Mutating a nanobody against glutaredoxin

The surface this nanobody covers is mostly loop, with a short stretch of helix alongside. It belongs to a glutaredoxin from Gammaproteobacteria, a small redox protein. Everything said here about binding, structures and outcomes alike, is computed rather than measured.

Target sequence: MAKIEIYTKHYCPHCKAAKHTLKRLGLTYREIEVSDNPTRLNEMKNRSQRRTVPQIFVGDHHVGGNDDLVASIRSGNFEQILERQGITHNAK

Starting nanobody: EVQLVESGGGLVQPGRSLTLSCAASGFTFSDYAMGWYRQAPGKQRELVAAIYHTFTYYADSVKGRFTISRDNAKNSIYLQMNSLRPEDTALYYCAADNLITGTIYWGQGTQVTVSS

Predicted complex (target, then binder):
Amino acid sequence: MAKIEIYTKHYCPHCKAAKHTLKRLGLTYREIEVSDNPTRLNEMKNRSQRRTVPQIFVGDHHVGGNDDLVASIRSGNFEQILERQGITHNAK
Amino acid sequence: EVQLVESGGGLVQPGRSLTLSCAASGFTFSDYAMGWYRQAPGKQRELVAAIYHTFTYYADSVKGRFTISRDNAKNSIYLQMNSLRPEDTALYYCAADNLITGTIYWGQGTQVTVSS
């Protein structure tokens, strides 16, 4: 069961960047594509209080968009979030 | 005033080609991801093709047959539709998506009907 979720649109460069970052860290994630799915788009808006993609979650914890993901990795906070959720990762 | 005006729809035979155009005004065109959606009767609206800077997307059902292009000087996007099939019959919408604010604008749509 994937604990990491990312809301995306097909044409969003920051979404591609965020997915690339997660893959490089060896993380499994569930992609929720919202370009033609108004139900999932509304779910994202309600859950994140944001209107834009990407939005990244680890369990119920809202990480934010791509800039937020990058910032959390640089600060070490993202690793702490993963450890709290029991998610195994590597920097291969 | 934001406007998206589609044109180029019509009735065509299967296997033929059609070019849709969308002229945009009332916003800074280069800031938006532009796309073509379609909705057939009784179905949900689906994304057909999109373009943002150098990135393009095509739905699997249209890959190799449809081409999206963008002319920033004319504030326009185009959809070249080749090898049209009856299942391509739909109302086609131009959409502009501001990826920074989340605002999406929609055109009124242009009908494409593919019938023998």

Numbering is sequential along each chain, without an antibody scheme. The patch comprises the target's loop residues K9 to C12, S35, D36 and R51 to V53, plus helical P13 and K16. Each step makes one mutation in the incumbent, the best nanobody so far, and is compared with it.

The binder's Y52, in CDR2, rests on target P13. What does Y52R do?

Prediction: Affinity is far lower, and no reliable pose emerges. A flexible, charged arginine is probably a poor substitute for a ring lying against proline.

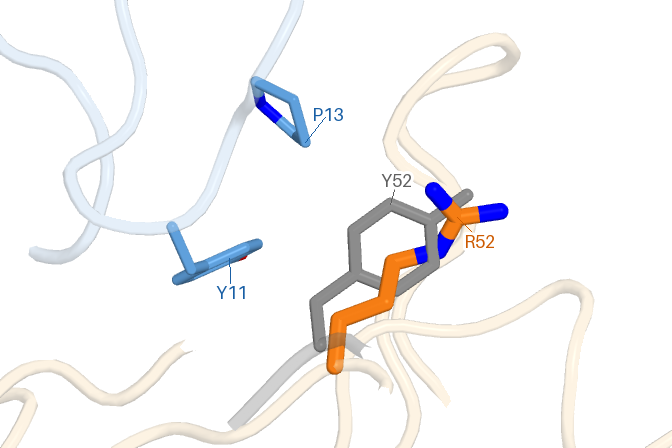
Y52R overlaid on the incumbent's pose near target Y11 and P13, with the old side chain gray, the new one orange and target residues blue. These views use one predicted model apiece and draw its polar contacts as dashes; the text follows the consensus of the predictions, so the two can differ.

Also in CDR2, F55 leans against target K16. How does F55Y fare?

Prediction: Affinity falls steeply, and the binder's placement becomes uncertain. The only addition is a hydroxyl, which may be costly to bury without a partner.

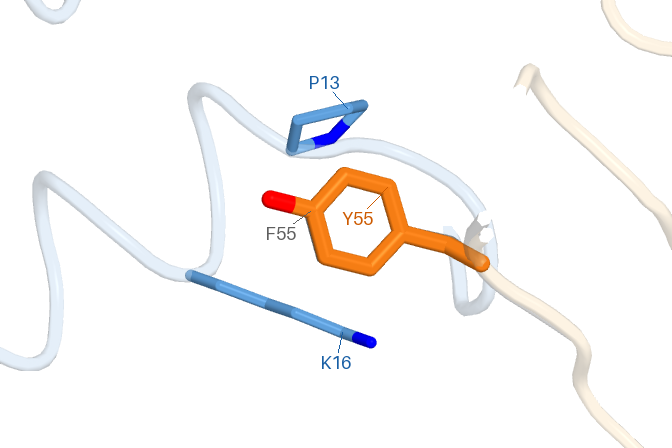
F55Y overlaid on the incumbent's pose, with target P13 and K16.

H53 in CDR2 makes no consistent contact with the target. Does H53E matter?

Prediction: Affinity is higher, and H53E joins the incumbent. The glutamate has no regular partner either, so contacts do not explain the gain.

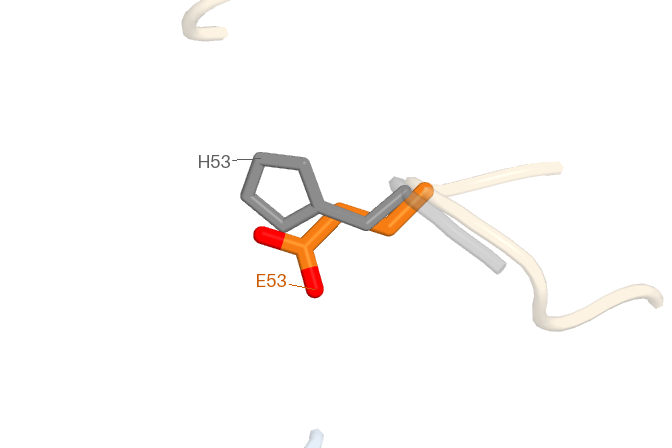
H53E, with no target residue near enough to draw.

In CDR3, D97 forms a salt bridge with target K9, and both touches and hydrogen-bonds to target Y11. What about D97E?

Prediction: Affinity is much lower, with no dependable pose. The charge is unchanged, so the extra methylene probably carries the carboxylate out of position.

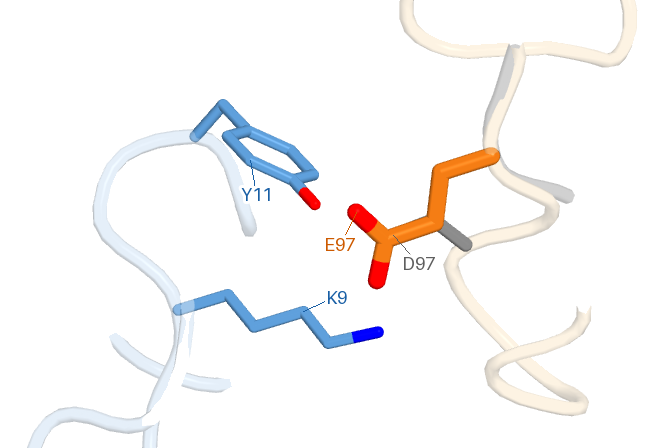
D97E overlaid on the incumbent's pose, with target K9 and Y11.

What if Y52L replaces the ring on target P13 with a branched hydrocarbon?

Prediction: Affinity drops a long way. The binder adopts a different pose, with its L52 against target L25 and I73, suggesting that hydrophobicity alone cannot hold the original arrangement.

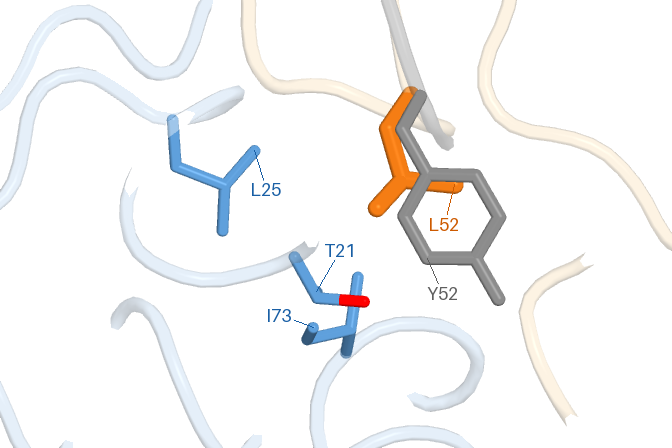
Y52L with the old binder overlaid on the new pose, beside target T21, L25 and I73.

The binder's E53 has no steady partner on the target. What happens with the neutral amide of E53N?

Prediction: Affinity is far lower, and the pose is uncertain. Contacts offer no explanation, but glutamate outranks both histidine and asparagine, so negative charge may help at a distance or through loop shape.

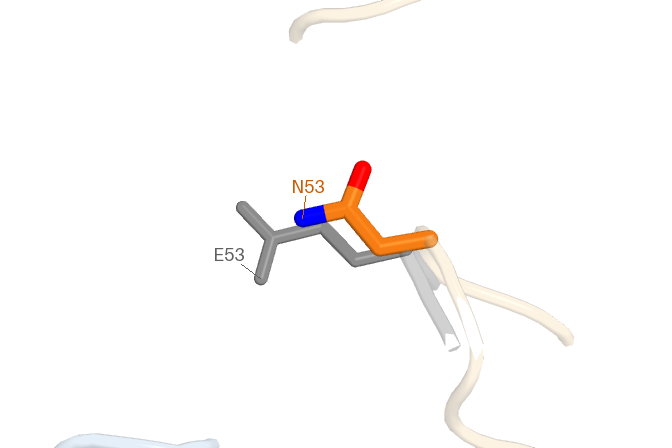
E53N overlaid on the incumbent's pose, with no target residue near enough to draw.

In the current incumbent, F55 lies against target H10 and Y11. How does F55I compare?

Prediction: Affinity rises, and F55I is carried forward. The isoleucine touches target Y11 and P13. A compact, nonpolar side chain seems to fit beside these rings better than an aromatic one.

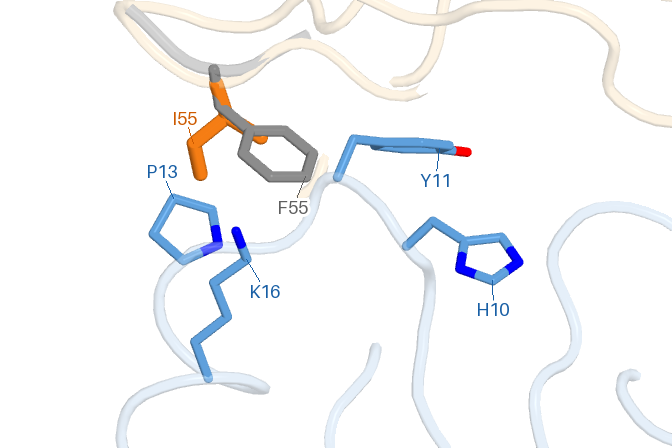
F55I with target H10, Y11, P13 and K16.

I100 in CDR3 only grazes target T52. What does I100R bring?

Prediction: Higher affinity, so the incumbent takes on I100R. The arginine also just brushes T52, leaving the gain unexplained by contacts. A charged side chain may simply suit the edge of the interface.

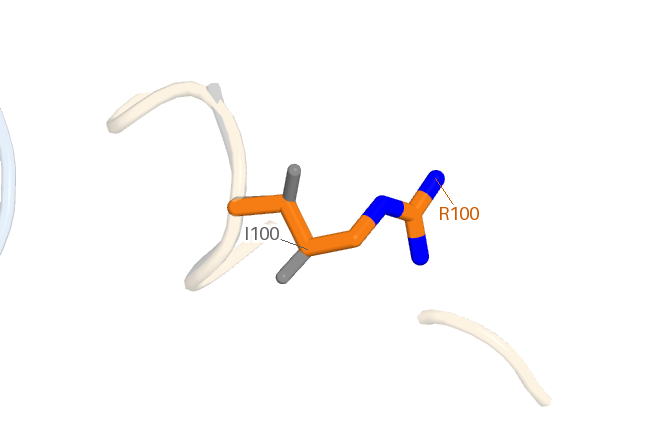
I100R, with no target residue near enough to draw.

Next door in CDR3, L99 sits against target Y11 and C12. What is the effect of L99F?

Prediction: Affinity is much lower. Phenylalanine keeps those contacts and adds target P13, but binder L47 loses target H10 and binder I55 loses target K16, which it reaches in the incumbent. The bulkier ring may lever other parts of the interface apart.

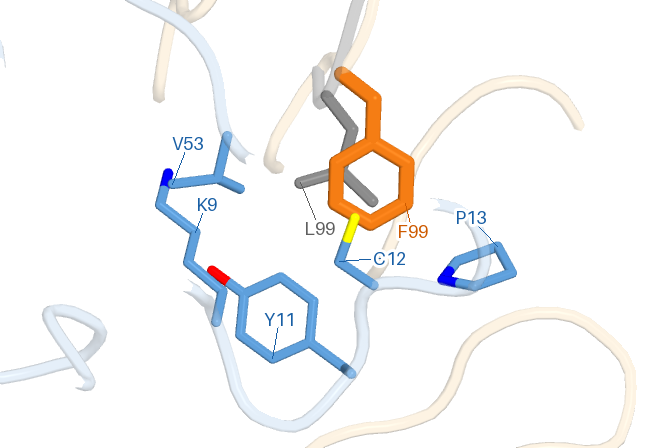
L99F with target K9, Y11, C12, P13 and V53.

Back at the tyrosine resting on target P13, how does Y52I do?

Prediction: Affinity falls sharply, and the binder finds no convincing position. Isoleucine lacks the flat face that proline probably favors here.

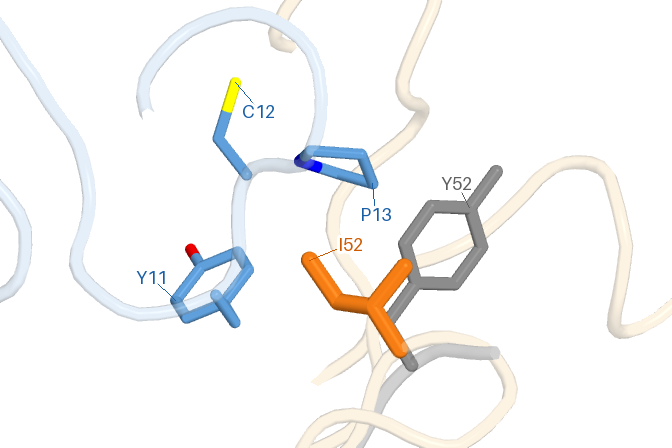
Y52I overlaid on the incumbent's pose, with target Y11, C12 and P13.

The small A50 in CDR2 touches target Y11. What follows from enlarging it with A50I?

Prediction: Far lower affinity. The isoleucine still meets Y11, but in the binder's framework Y37 no longer packs against target D36, nor L47 against target H10 and Y11. The added bulk likely props the surfaces apart.

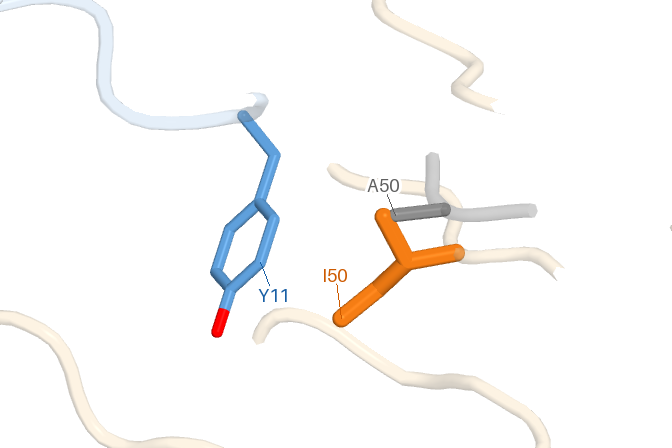
A50I with target Y11.

L99I keeps the size of the leucine on target Y11 and C12 but moves its branch. Does that make a difference?

Prediction: Affinity is lower. Both contacts remain, while binder L47 loses touch with target S35. Branching nearer the backbone may shift how the binder sits.

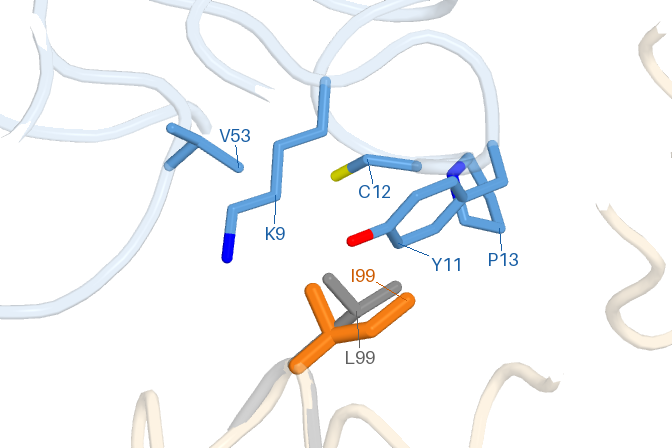
L99I with target K9, Y11, C12, P13 and V53.

What if L99H swaps that same leucine, against target Y11 and C12, for a polar ring?

Prediction: Affinity ends up far below the incumbent's. Histidine touches the same residues, so the contacts alone give no reason. Its shape or polarity may be ill suited to this spot.

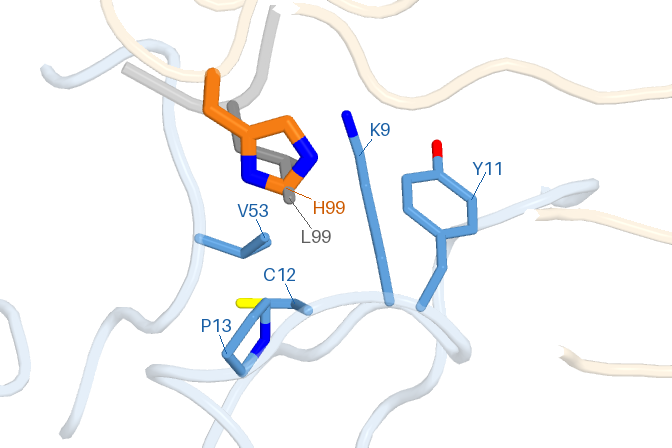
L99H with target K9, Y11, C12, P13 and V53.

Y52M offers target P13 a flexible, nonpolar chain in place of tyrosine. How does it fare?

Prediction: Affinity is much lower, with no trustworthy pose. As with arginine, leucine and isoleucine, the loss of the aromatic ring is a plausible cause.

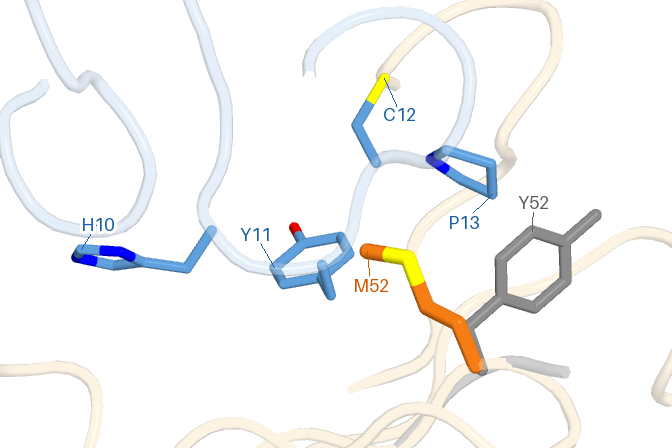
Y52M overlaid on the incumbent's pose, with target H10, Y11, C12 and P13.

D97A removes the carboxylate that engages target K9 and Y11. What is the result?

Prediction: Affinity drops steeply, and the pose is unresolved. Alanine can form neither the salt bridge nor the hydrogen bond. Together with D97E, this suggests that both charge and reach matter.

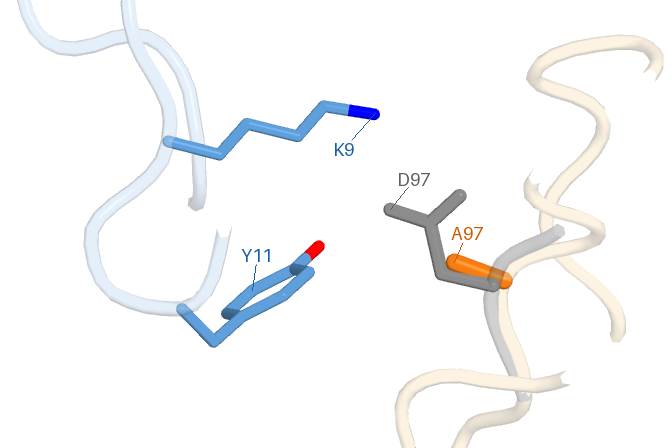
D97A overlaid on the incumbent's pose, with target K9 and Y11.

G102 in CDR3 skims target R51 and T52. What does G102Y change?

Prediction: Affinity is far lower, and the binder cannot be placed with confidence. There may be no room for tyrosine, or the loop may need glycine's backbone freedom.

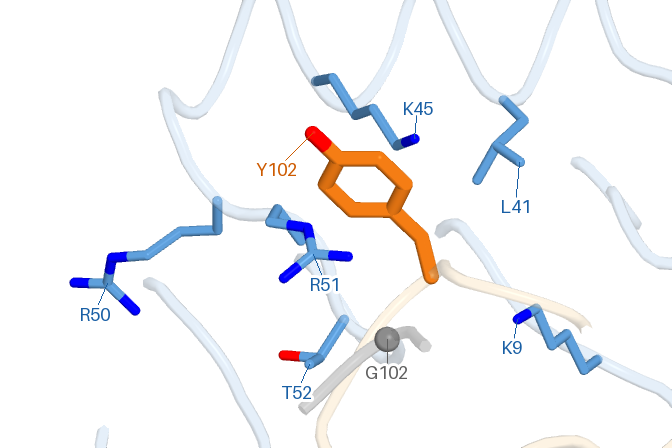
G102Y overlaid on the incumbent's pose, with target residues including K9, R51 and T52.

The best design overall is H53E/F55I/I100R, with a confidently modelled interface and far higher predicted affinity than the start.

Final nanobody: EVQLVESGGGLVQPGRSLTLSCAASGFTFSDYAMGWYRQAPGKQRELVAAIYETITYYADSVKGRFTISRDNAKNSIYLQMNSLRPEDTALYYCAADNLRTGTIYWGQGTQVTVSS

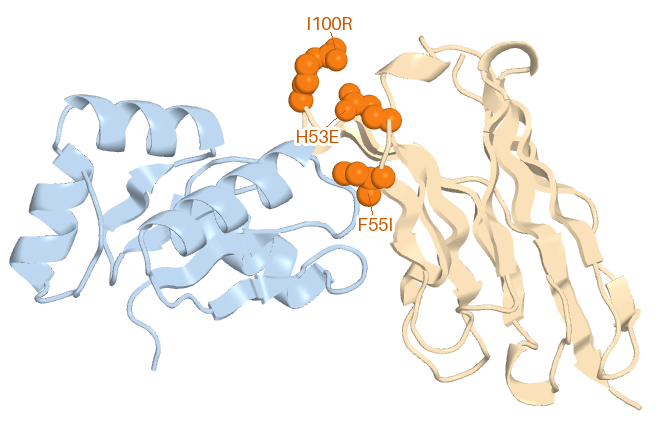
The final complex, with the target pale blue, the binder pale orange and the side chains of H53E/F55I/I100R as orange spheres.

The predictions favor a close fit around target Y11. On the binder, that means a small alanine at 50, an aspartate at 97 that also pairs with target K9, and a leucine at 99 that also meets target C12. Against target P13, they favor tyrosine at binder position 52 and a compact, nonpolar isoleucine at 55.

The binder's A33 and L47 add packing around target Y11, while its Y37, L47, Y57 and T101 hydrogen-bond to target S35, D36, H10 and R51, respectively. No step tests these positions. Outside the main contacts, the predictions prefer glutamate at binder position 53 and arginine at 100, for uncertain reasons.

The binder changes to avoid are extra bulk at 50, 99 or 102, a reshaped or polar side chain at 99, loss of the ring at 52, tyrosine at 55, asparagine at 53, and a longer or uncharged residue at 97. On this surface, even a conservative swap can lower predicted affinity a long way.